The target is a Barstar (barnase inhibitor) domain-containing protein from Actinomycetes.

Target sequence: MLSRGMFERGSTESLGEMLRTGTPHRLDGSTVTTSAEAMTAIAKALSFPDRFGHNLDALYDCLTDLSWLPAGEHVLVWSEPSVLRGADRPAYEAIRTVLAEAVTDDTPEEAFLSVLLLTD

Starting binder: RYILNLEGYSLENLKFIVDFVMAYKAAGNNEKVIEKYREKVEKSGDPELKEMFEKIVKFLKAQ

Predicted structure:
């Protein structure tokens, strides 16, 4: 059984299941080098409302809300997260921690978050 | 619900697969999208991409 909020190495089967059951939202991390850029990119990928305050507490609140999205699983597909990790490791770790905290129990009636990290 | 970190695959191929699935779902699970992307996979000559692509296609169609 997988622990909620933990990172794990995936397989083709895991990728297939996540993409089959969830609605993917792409974040192109190739140009994301700062905390502010990462929060803007996450907000854009998941269509955060204009009230989003661009701080870690506001990020957590939006990631655990998602009420503006259709019910079901929403997958944040973050390509090249290593770009932020290399440019600003403390920002990367803080945001990764918020992502891990925001992942919640599966409730089919509500929008909920899953995360897919694409890195080589 | 879960965070997955997909290591051990070419980043470019992972991006391709995600692009494929997003296009397939956006078109209402349209089989023509599969064939369009299969053509690109065959042109690439990349055995890793071909293996990934066909496994995903089988998975998507079996469900």
């Amino acid at each position: 059984m997988l622990s909620r909020g933990m990172f794990e190495r995936g397989s083709t089967e895991s990728l297939g299941e996540m993409l089959r059951t969830g609605t993917p939202h792409r974040l192109d991390g190739s140009t994301v080098t700062t905390s502010a850029e990462a929060m803007t990119a996450i907000a854009k990928a998941l269509s955060f409302p204009d009230r989003f305050g661009h701080n870690l507490d506001a990020l957590y609140d939006c990631l655990t809300d998602l009420s503006w999205l259709p019910a079901g699983e929403h997958v944040l597909v973050w390509s090249e997260p290593s770009v932020l990790r290399g440019a600003d490791r403390p920002a990367y770790e803080a945001i990764r921690t918020v992502l891990a905290e925001a992942v919640t129990d599966d409730t089919p009636e509500e929008a909920f978050l899953s995360v897919l990290l694409l890195t080589d | 619900r879960y965070i997955l970190n997909l290591e051990g695959y070419s980043l470019e191929n992972l991006k391709f697969i995600v692009d494929f699935v997003m296009a397939y779902k956006a078109a209402g699970n349209n089989e023509k999208v599969i064939e369009k992307y299969r053509e690109k996979v065959e042109k690439s000559g990349d055995p890793e991409l071909k293996e990934m692509f066909e496994k995903i296609v089988k998975f998507l169609k079996a469900q």

Every structure here is computed, and every binding outcome is inferred from those models rather than measured.

## Trial 1

With the starting binder as the reference, what follows from leucine in place of its Ile17 and aspartate in place of its Asn30?

Prediction: The pair is predicted to be harmless, but only an improvement replaces the reference. Ile17, in the binder's first helix, grazes target Leu15, while leucine finds no lasting partner. Loop position 30 stays out of the interface with either side chain.

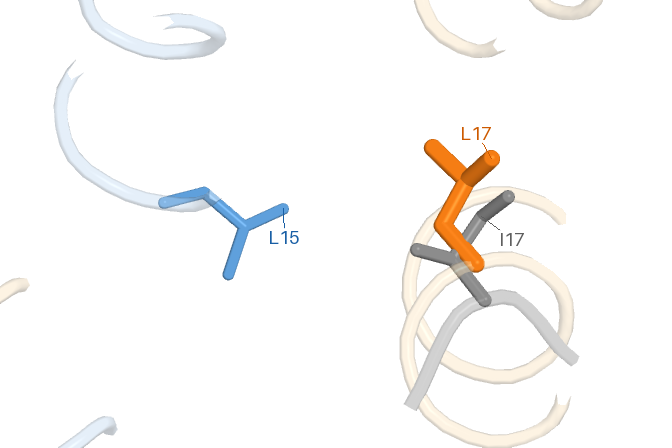
Leucine (orange) in place of binder Ile17 (gray), with target Leu15 (blue). Dashes in these pictures mark polar contacts in a single prediction; the description keeps to bonds found in a majority of the models.

## Trial 2

How does the binder fare with leucine in place of Tyr2 and lysine in place of Leu11?

Prediction: It comes out level, and the reference stands. Position 2, in the binder's N-terminal tail, keeps its backbone hydrogen bond to target Val115. In the first helix, Lys11 forms a salt bridge with target Glu80 as binder Lys15 loses its own, so gain and loss may cancel.

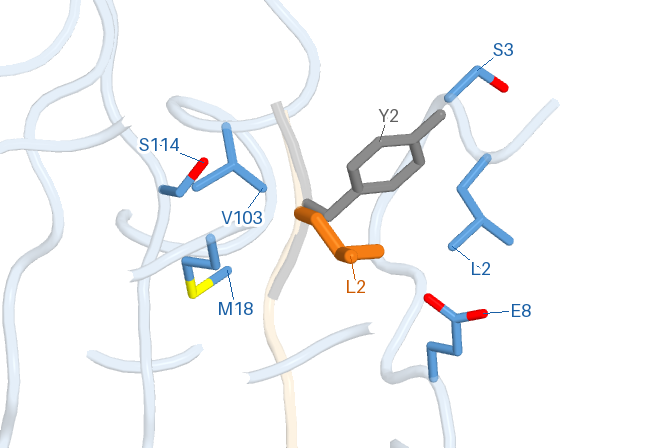
Leucine in place of binder Tyr2, with target residues including Glu8 and Ser114.

## Trial 3

What if the binder has methionine in place of Tyr9 and histidine in place of Phe59?

Prediction: Predicted binding is about the same, and neither substitution is kept. Met9 rests against target Thr12, where tyrosine makes a hydrogen bond. In the third helix, His59 reaches beyond target Gly16 to Arg20 and hydrogen-bonds to Glu17, with no net benefit for the pair.

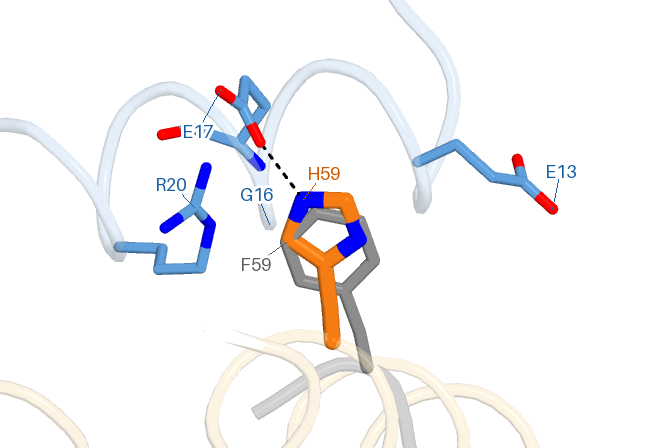
Histidine in place of binder Phe59, with target Glu13, Gly16, Glu17 and Arg20.

## Trial 4

What does glutamate in place of both Ile3 and Leu11 do to the binder?

Prediction: The change is predicted to be harmless and is set aside. Position 3 trades a hydrophobic target patch, including Leu99 and Val103, for a salt bridge with target Arg96. Glu11 only brushes the target, and the tail loses backbone hydrogen bonds. The new salt bridge may compensate, or these contacts may matter little.

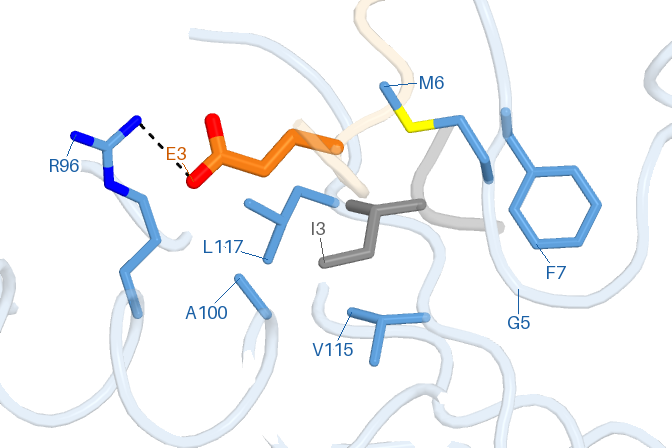
Glutamate in place of binder Ile3, with target residues including Arg96 and Leu117.

## Trial 5

How does the binder respond to glutamate in place of Leu4 and arginine in place of Glu7?

Prediction: It ties with the reference, which stays. Position 4 gives up backbone bonds to target Val115 and Leu117 for one to Gly5 and a salt bridge with Arg96. Binder Arg7 pairs with target Glu8, where glutamate has no steady partner. The tail seems able to settle in different ways at little cost.

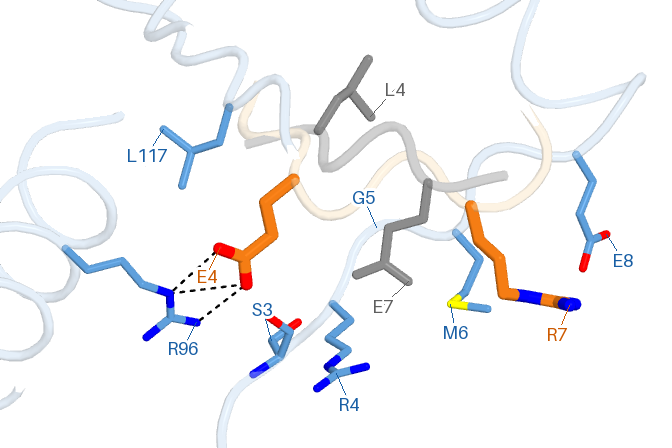
Glutamate in place of binder Leu4 and arginine in place of Glu7, with target residues including Glu8 and Arg96.

## Trial 6

What comes of alanine in place of binder Leu14 and valine in place of Ile56?

Prediction: Predicted binding is essentially unchanged, as is the reference. Both shorter side chains withdraw, position 14 from close contact with target Leu118 and position 56 from target Leu15. Binder Leu6 now meets target Leu118, perhaps covering part of the loss.

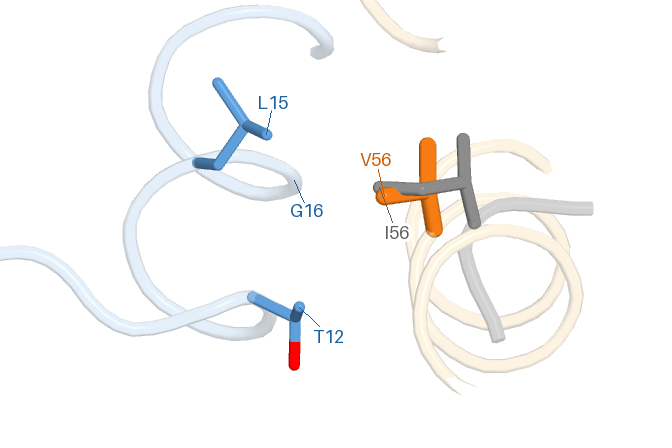
Valine in place of binder Ile56, with target Thr12, Leu15 and Gly16.

## Trial 7

Where do phenylalanine in place of Leu4 and asparagine in place of Lys55 leave the binder?

Prediction: It finishes level in the prediction, so neither is retained. Phe4 loses target Ser14 but preserves the contact with Met18 and the backbone bonds to Val115 and Leu117. Asn55 only skims target Thr12, suggesting that lysine's closer contact contributes little.

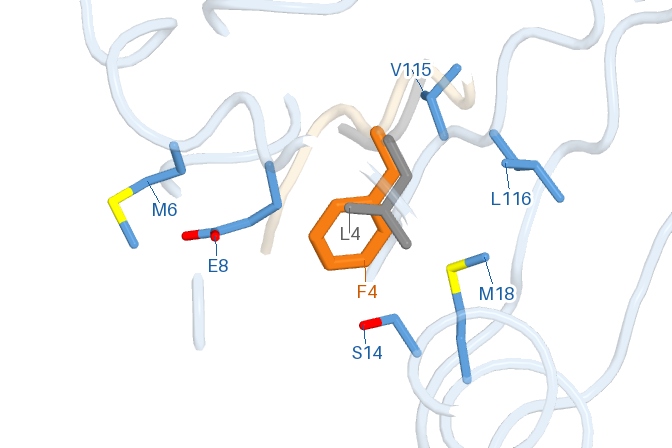
Phenylalanine in place of binder Leu4, with target residues including Ser14, Met18 and Val115.

## Trial 8

What happens with isoleucine in place of binder Lys15 and tyrosine in place of Phe59?

Prediction: Predicted binding is stronger, and this design becomes the reference. Position 15 exchanges a salt bridge with target Glu80 for packing against Arg26 and Ser79. Binder Tyr59 keeps target Gly16, adds Arg20 and hydrogen-bonds to Glu17, plausibly through its hydroxyl. Histidine makes similar contacts in trial 3 without a gain, so these alone may not explain the result.

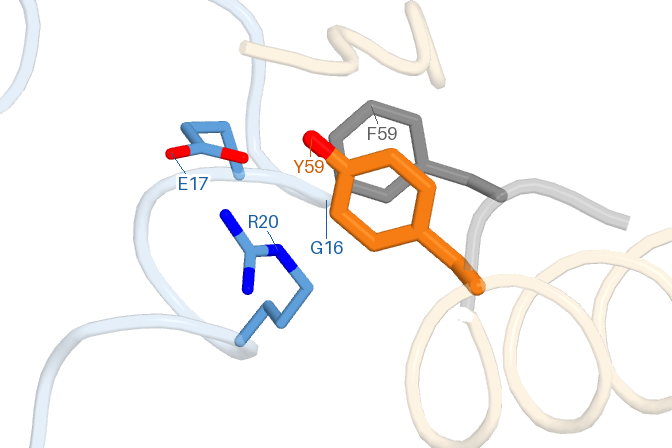
Tyrosine in place of binder Phe59, with target Gly16, Glu17 and Arg20.

## Trial 9

How does the binder fare with serine in place of Leu11 and tryptophan in place of Leu14?

Prediction: It comes out far behind in the prediction, and the reference holds. Ser11 hydrogen-bonds to target Thr119 and Asp120 but loses leucine's contact with Leu118. Position 14 moves from target Arg9 to Thr12, Leu15 and Leu118. Since position 11 tolerates polar residues earlier, tryptophan's bulk is a plausible cause, though the contacts do not establish it.

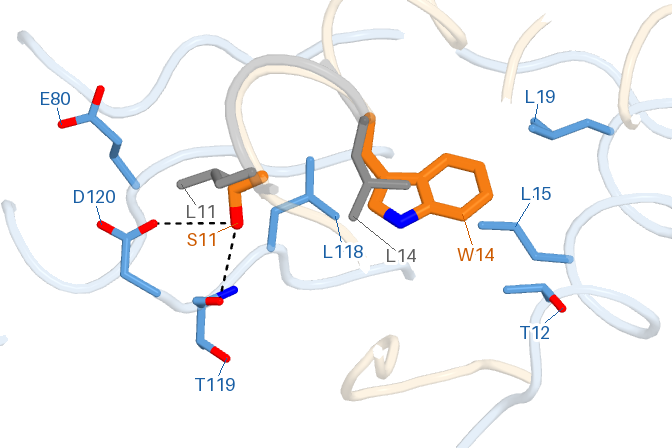
Serine in place of binder Leu11 and tryptophan in place of Leu14, with target residues including Leu15, Leu118 and Asp120.

## Trial 10

What if the binder carries glutamine in place of Met22 and phenylalanine in place of Ile56?

Prediction: The pair is predicted to be helpful and is carried forward. Gln22 stays against target Pro24 and His25 and turns methionine's contact with Arg26 into a hydrogen bond to that residue's backbone. Where isoleucine just reaches target Gly16, Phe56 lies against both Gly16 and Leu19, and the binder shifts. An amide suits exposed backbone, and a flat ring suits the space over a glycine, so either could contribute.

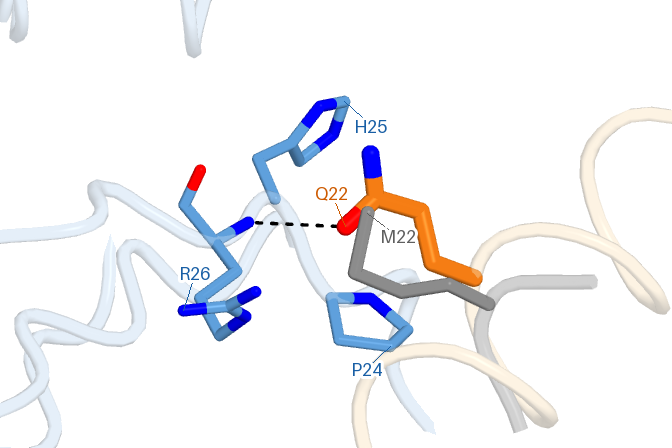
Glutamine in place of binder Met22, with target Pro24, His25 and Arg26.

## Trial 11

What is the effect of lysine in place of binder Arg1 and threonine in place of Lys25?

Prediction: Predicted binding is far weaker, and both are dropped. Lys25 hydrogen-bonds to the backbone of target Leu19, Arg20 and Gly22, at a helix end where free carbonyls favor a positive charge. Threonine, probably too short for this, simply leans on Arg20. The binder docks differently, with position 1 leaving target Met1 for the region around Phe112, so neither substitution can be blamed alone.

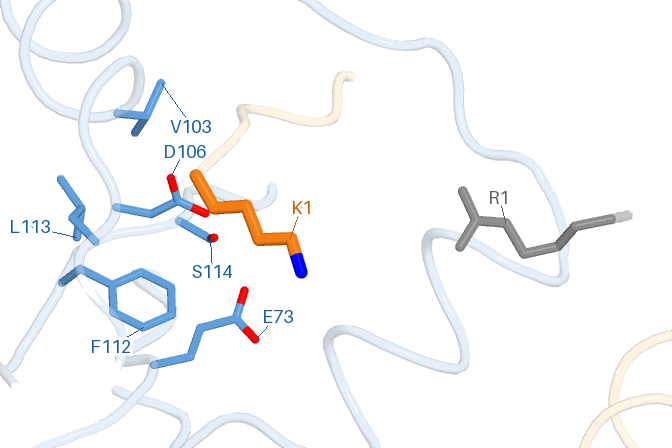
Lysine in place of binder Arg1, with the old binder laid onto the new pose and target residues including Asp106 and Phe112.

## Trial 12

What follows from glutamate in place of binder Lys58 and asparagine in place of Gln63?

Prediction: The variant comes out ahead in the prediction and becomes the reference. Neither position holds a consistent target contact before or after, and binder Arg1 now approaches the like-charged target Arg20. The contacts do not explain the gain.

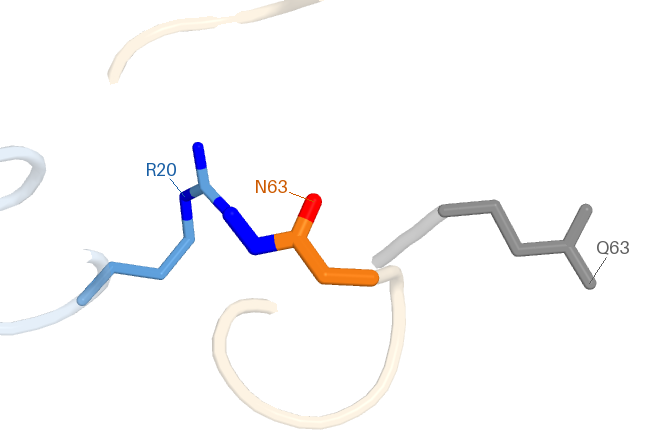
Asparagine in place of binder Gln63, with target Arg20.

## Trial 13

How does the binder respond to alanine in place of Leu6 and lysine in place of Phe56?

Prediction: The pair is predicted to be very harmful and is discarded. Leu6 and Phe56 together cover target Leu15, Gly16 and Leu19. Alanine makes only glancing contacts, and in a changed pose Lys56 bonds to the target backbone at Leu19, Arg20 and Gly22, the site binder Lys25 uses in the reference. Losing hydrophobic cover is a likely cause.

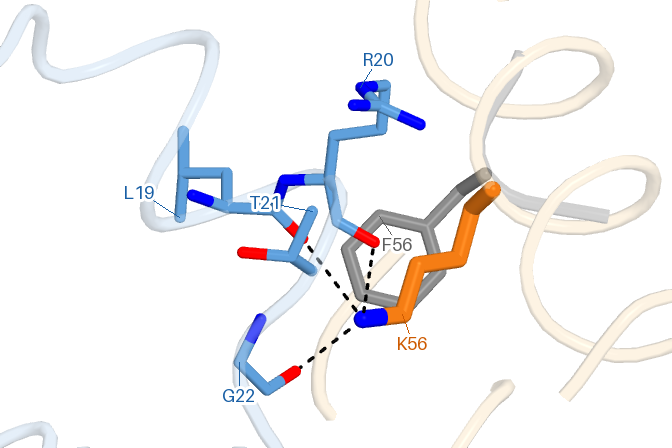
Lysine in place of binder Phe56, with the old binder laid onto the new pose and target Leu19 through Gly22.

## Trial 14

What do serine in place of Arg1 and leucine in place of Ile17 do to the binder?

Prediction: Predicted binding is stronger, and both join the reference. Ser1 has no regular target contact but removes a positive charge near target Arg20. Binder Leu17 settles against target Leu19, which isoleucine only grazes, although binder Lys25 loses some contacts. Relieved repulsion, better packing or both may be responsible. In trial 1 the same leucine lacks this contact and its pair brings no gain, so context may matter.

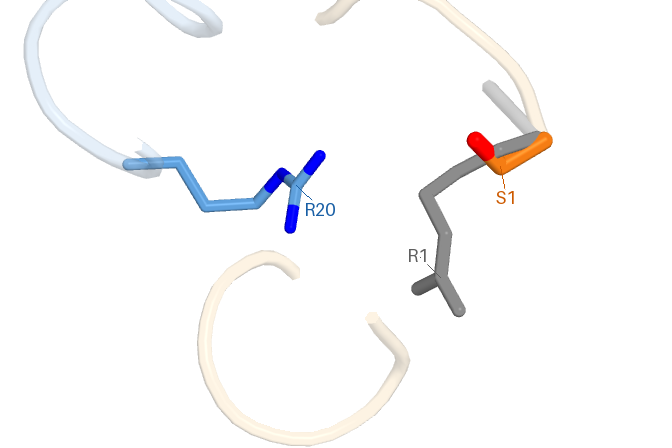
Serine in place of binder Arg1, with target Arg20.

## Trial 15

What happens with arginine in place of binder Glu7 and phenylalanine in place of Val21?

Prediction: The variant falls far behind in the prediction and is not kept. In the reference, Glu7 brushes target Arg9 and Gly10, while binder Val21 sits against target Leu19 and Pro24. The variant cannot be placed reliably, so its contacts are unknown. A ring might overcrowd valine's site, or arginine, tolerated in trial 5, might now repel target Arg9.

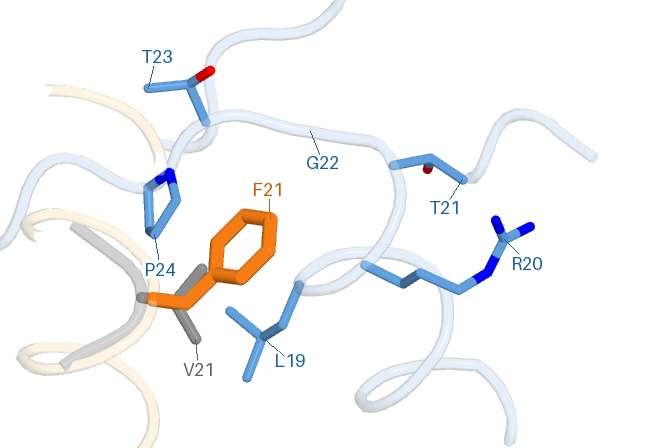
Phenylalanine in place of binder Val21, with the variant laid onto the earlier design's pose and target Leu19 through Pro24.

## Trial 16

Where do phenylalanine in place of Leu11 and arginine in place of Val18 leave the binder?

Prediction: Predicted binding is weaker, and the reference stands. Val18 nestles among target Leu19, Arg26 and Val77. With the binder docked differently, arginine reaches the backbone of target Leu19 and Gly22, while position 11 moves from around target Leu118 to Arg26 and Val77. A long, charged side chain probably fits valine's largely nonpolar site poorly, though phenylalanine may share the blame.

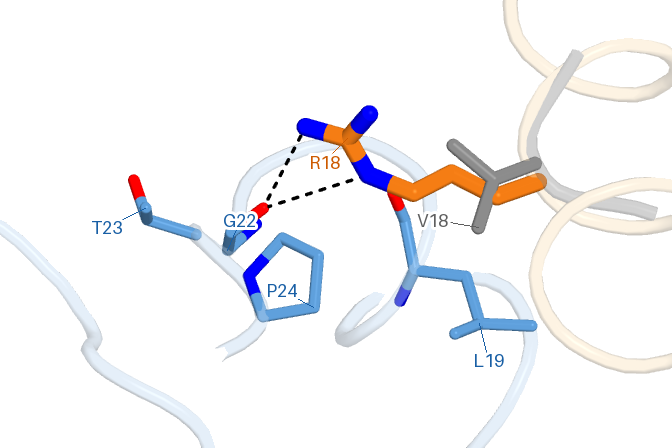
Arginine in place of binder Val18, with the old binder laid onto the new pose and target Leu19, Gly22, Thr23 and Pro24.

## What the predictions favor

The best design comes from trial 14 and carries the substitutions of trials 8, 10, 12 and 14. Its predicted binding is far stronger than the starting binder's, and its interface is modelled with confidence.

Final binder: SYILNLEGYSLENLIFLVDFVQAYKAAGNNEKVIEKYREKVEKSGDPELKEMFEKFVEYLKAN

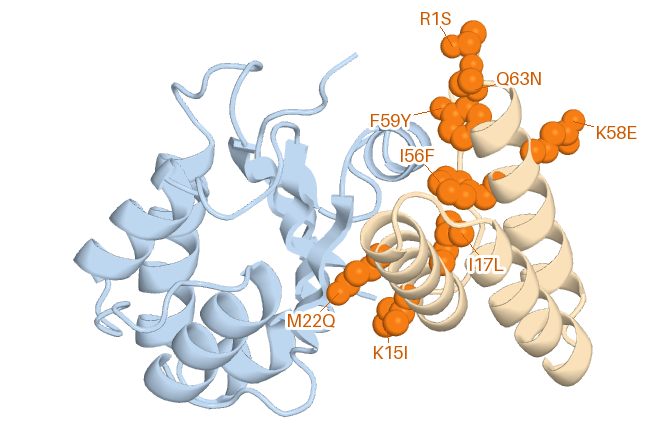
The final complex, with the target pale blue, the binder pale orange and side chains that differ from the start as orange spheres.

The predictions favor a hydrophobic binder face over target Leu15, Leu19, Pro24, Val77 and Leu118. The binder supplies it with leucines at 6, 11, 14 and 17 and compact valines at 18 and 21, flanked by Ile15. From the third helix, aromatic Phe56 and Tyr59 cover target Gly16.

Polar binder side chains work alongside this face. Asp19 pairs with target Arg26, Gln22 bonds to that residue's backbone, and Tyr59 bonds to target Glu17. The long, positive Lys25 reaches the backbone of target Arg20 and Gly22. The binder's first few residues tolerate varied chemistry and lie outside the final interface.

Because every substitution is tested in a pair, the cautions are inferences. The predictions favor avoiding extra bulk at binder positions 14 and 21, charge at 18 and 56, shortened side chains at 6 and 25, and a positive side chain at position 1 near target Arg20.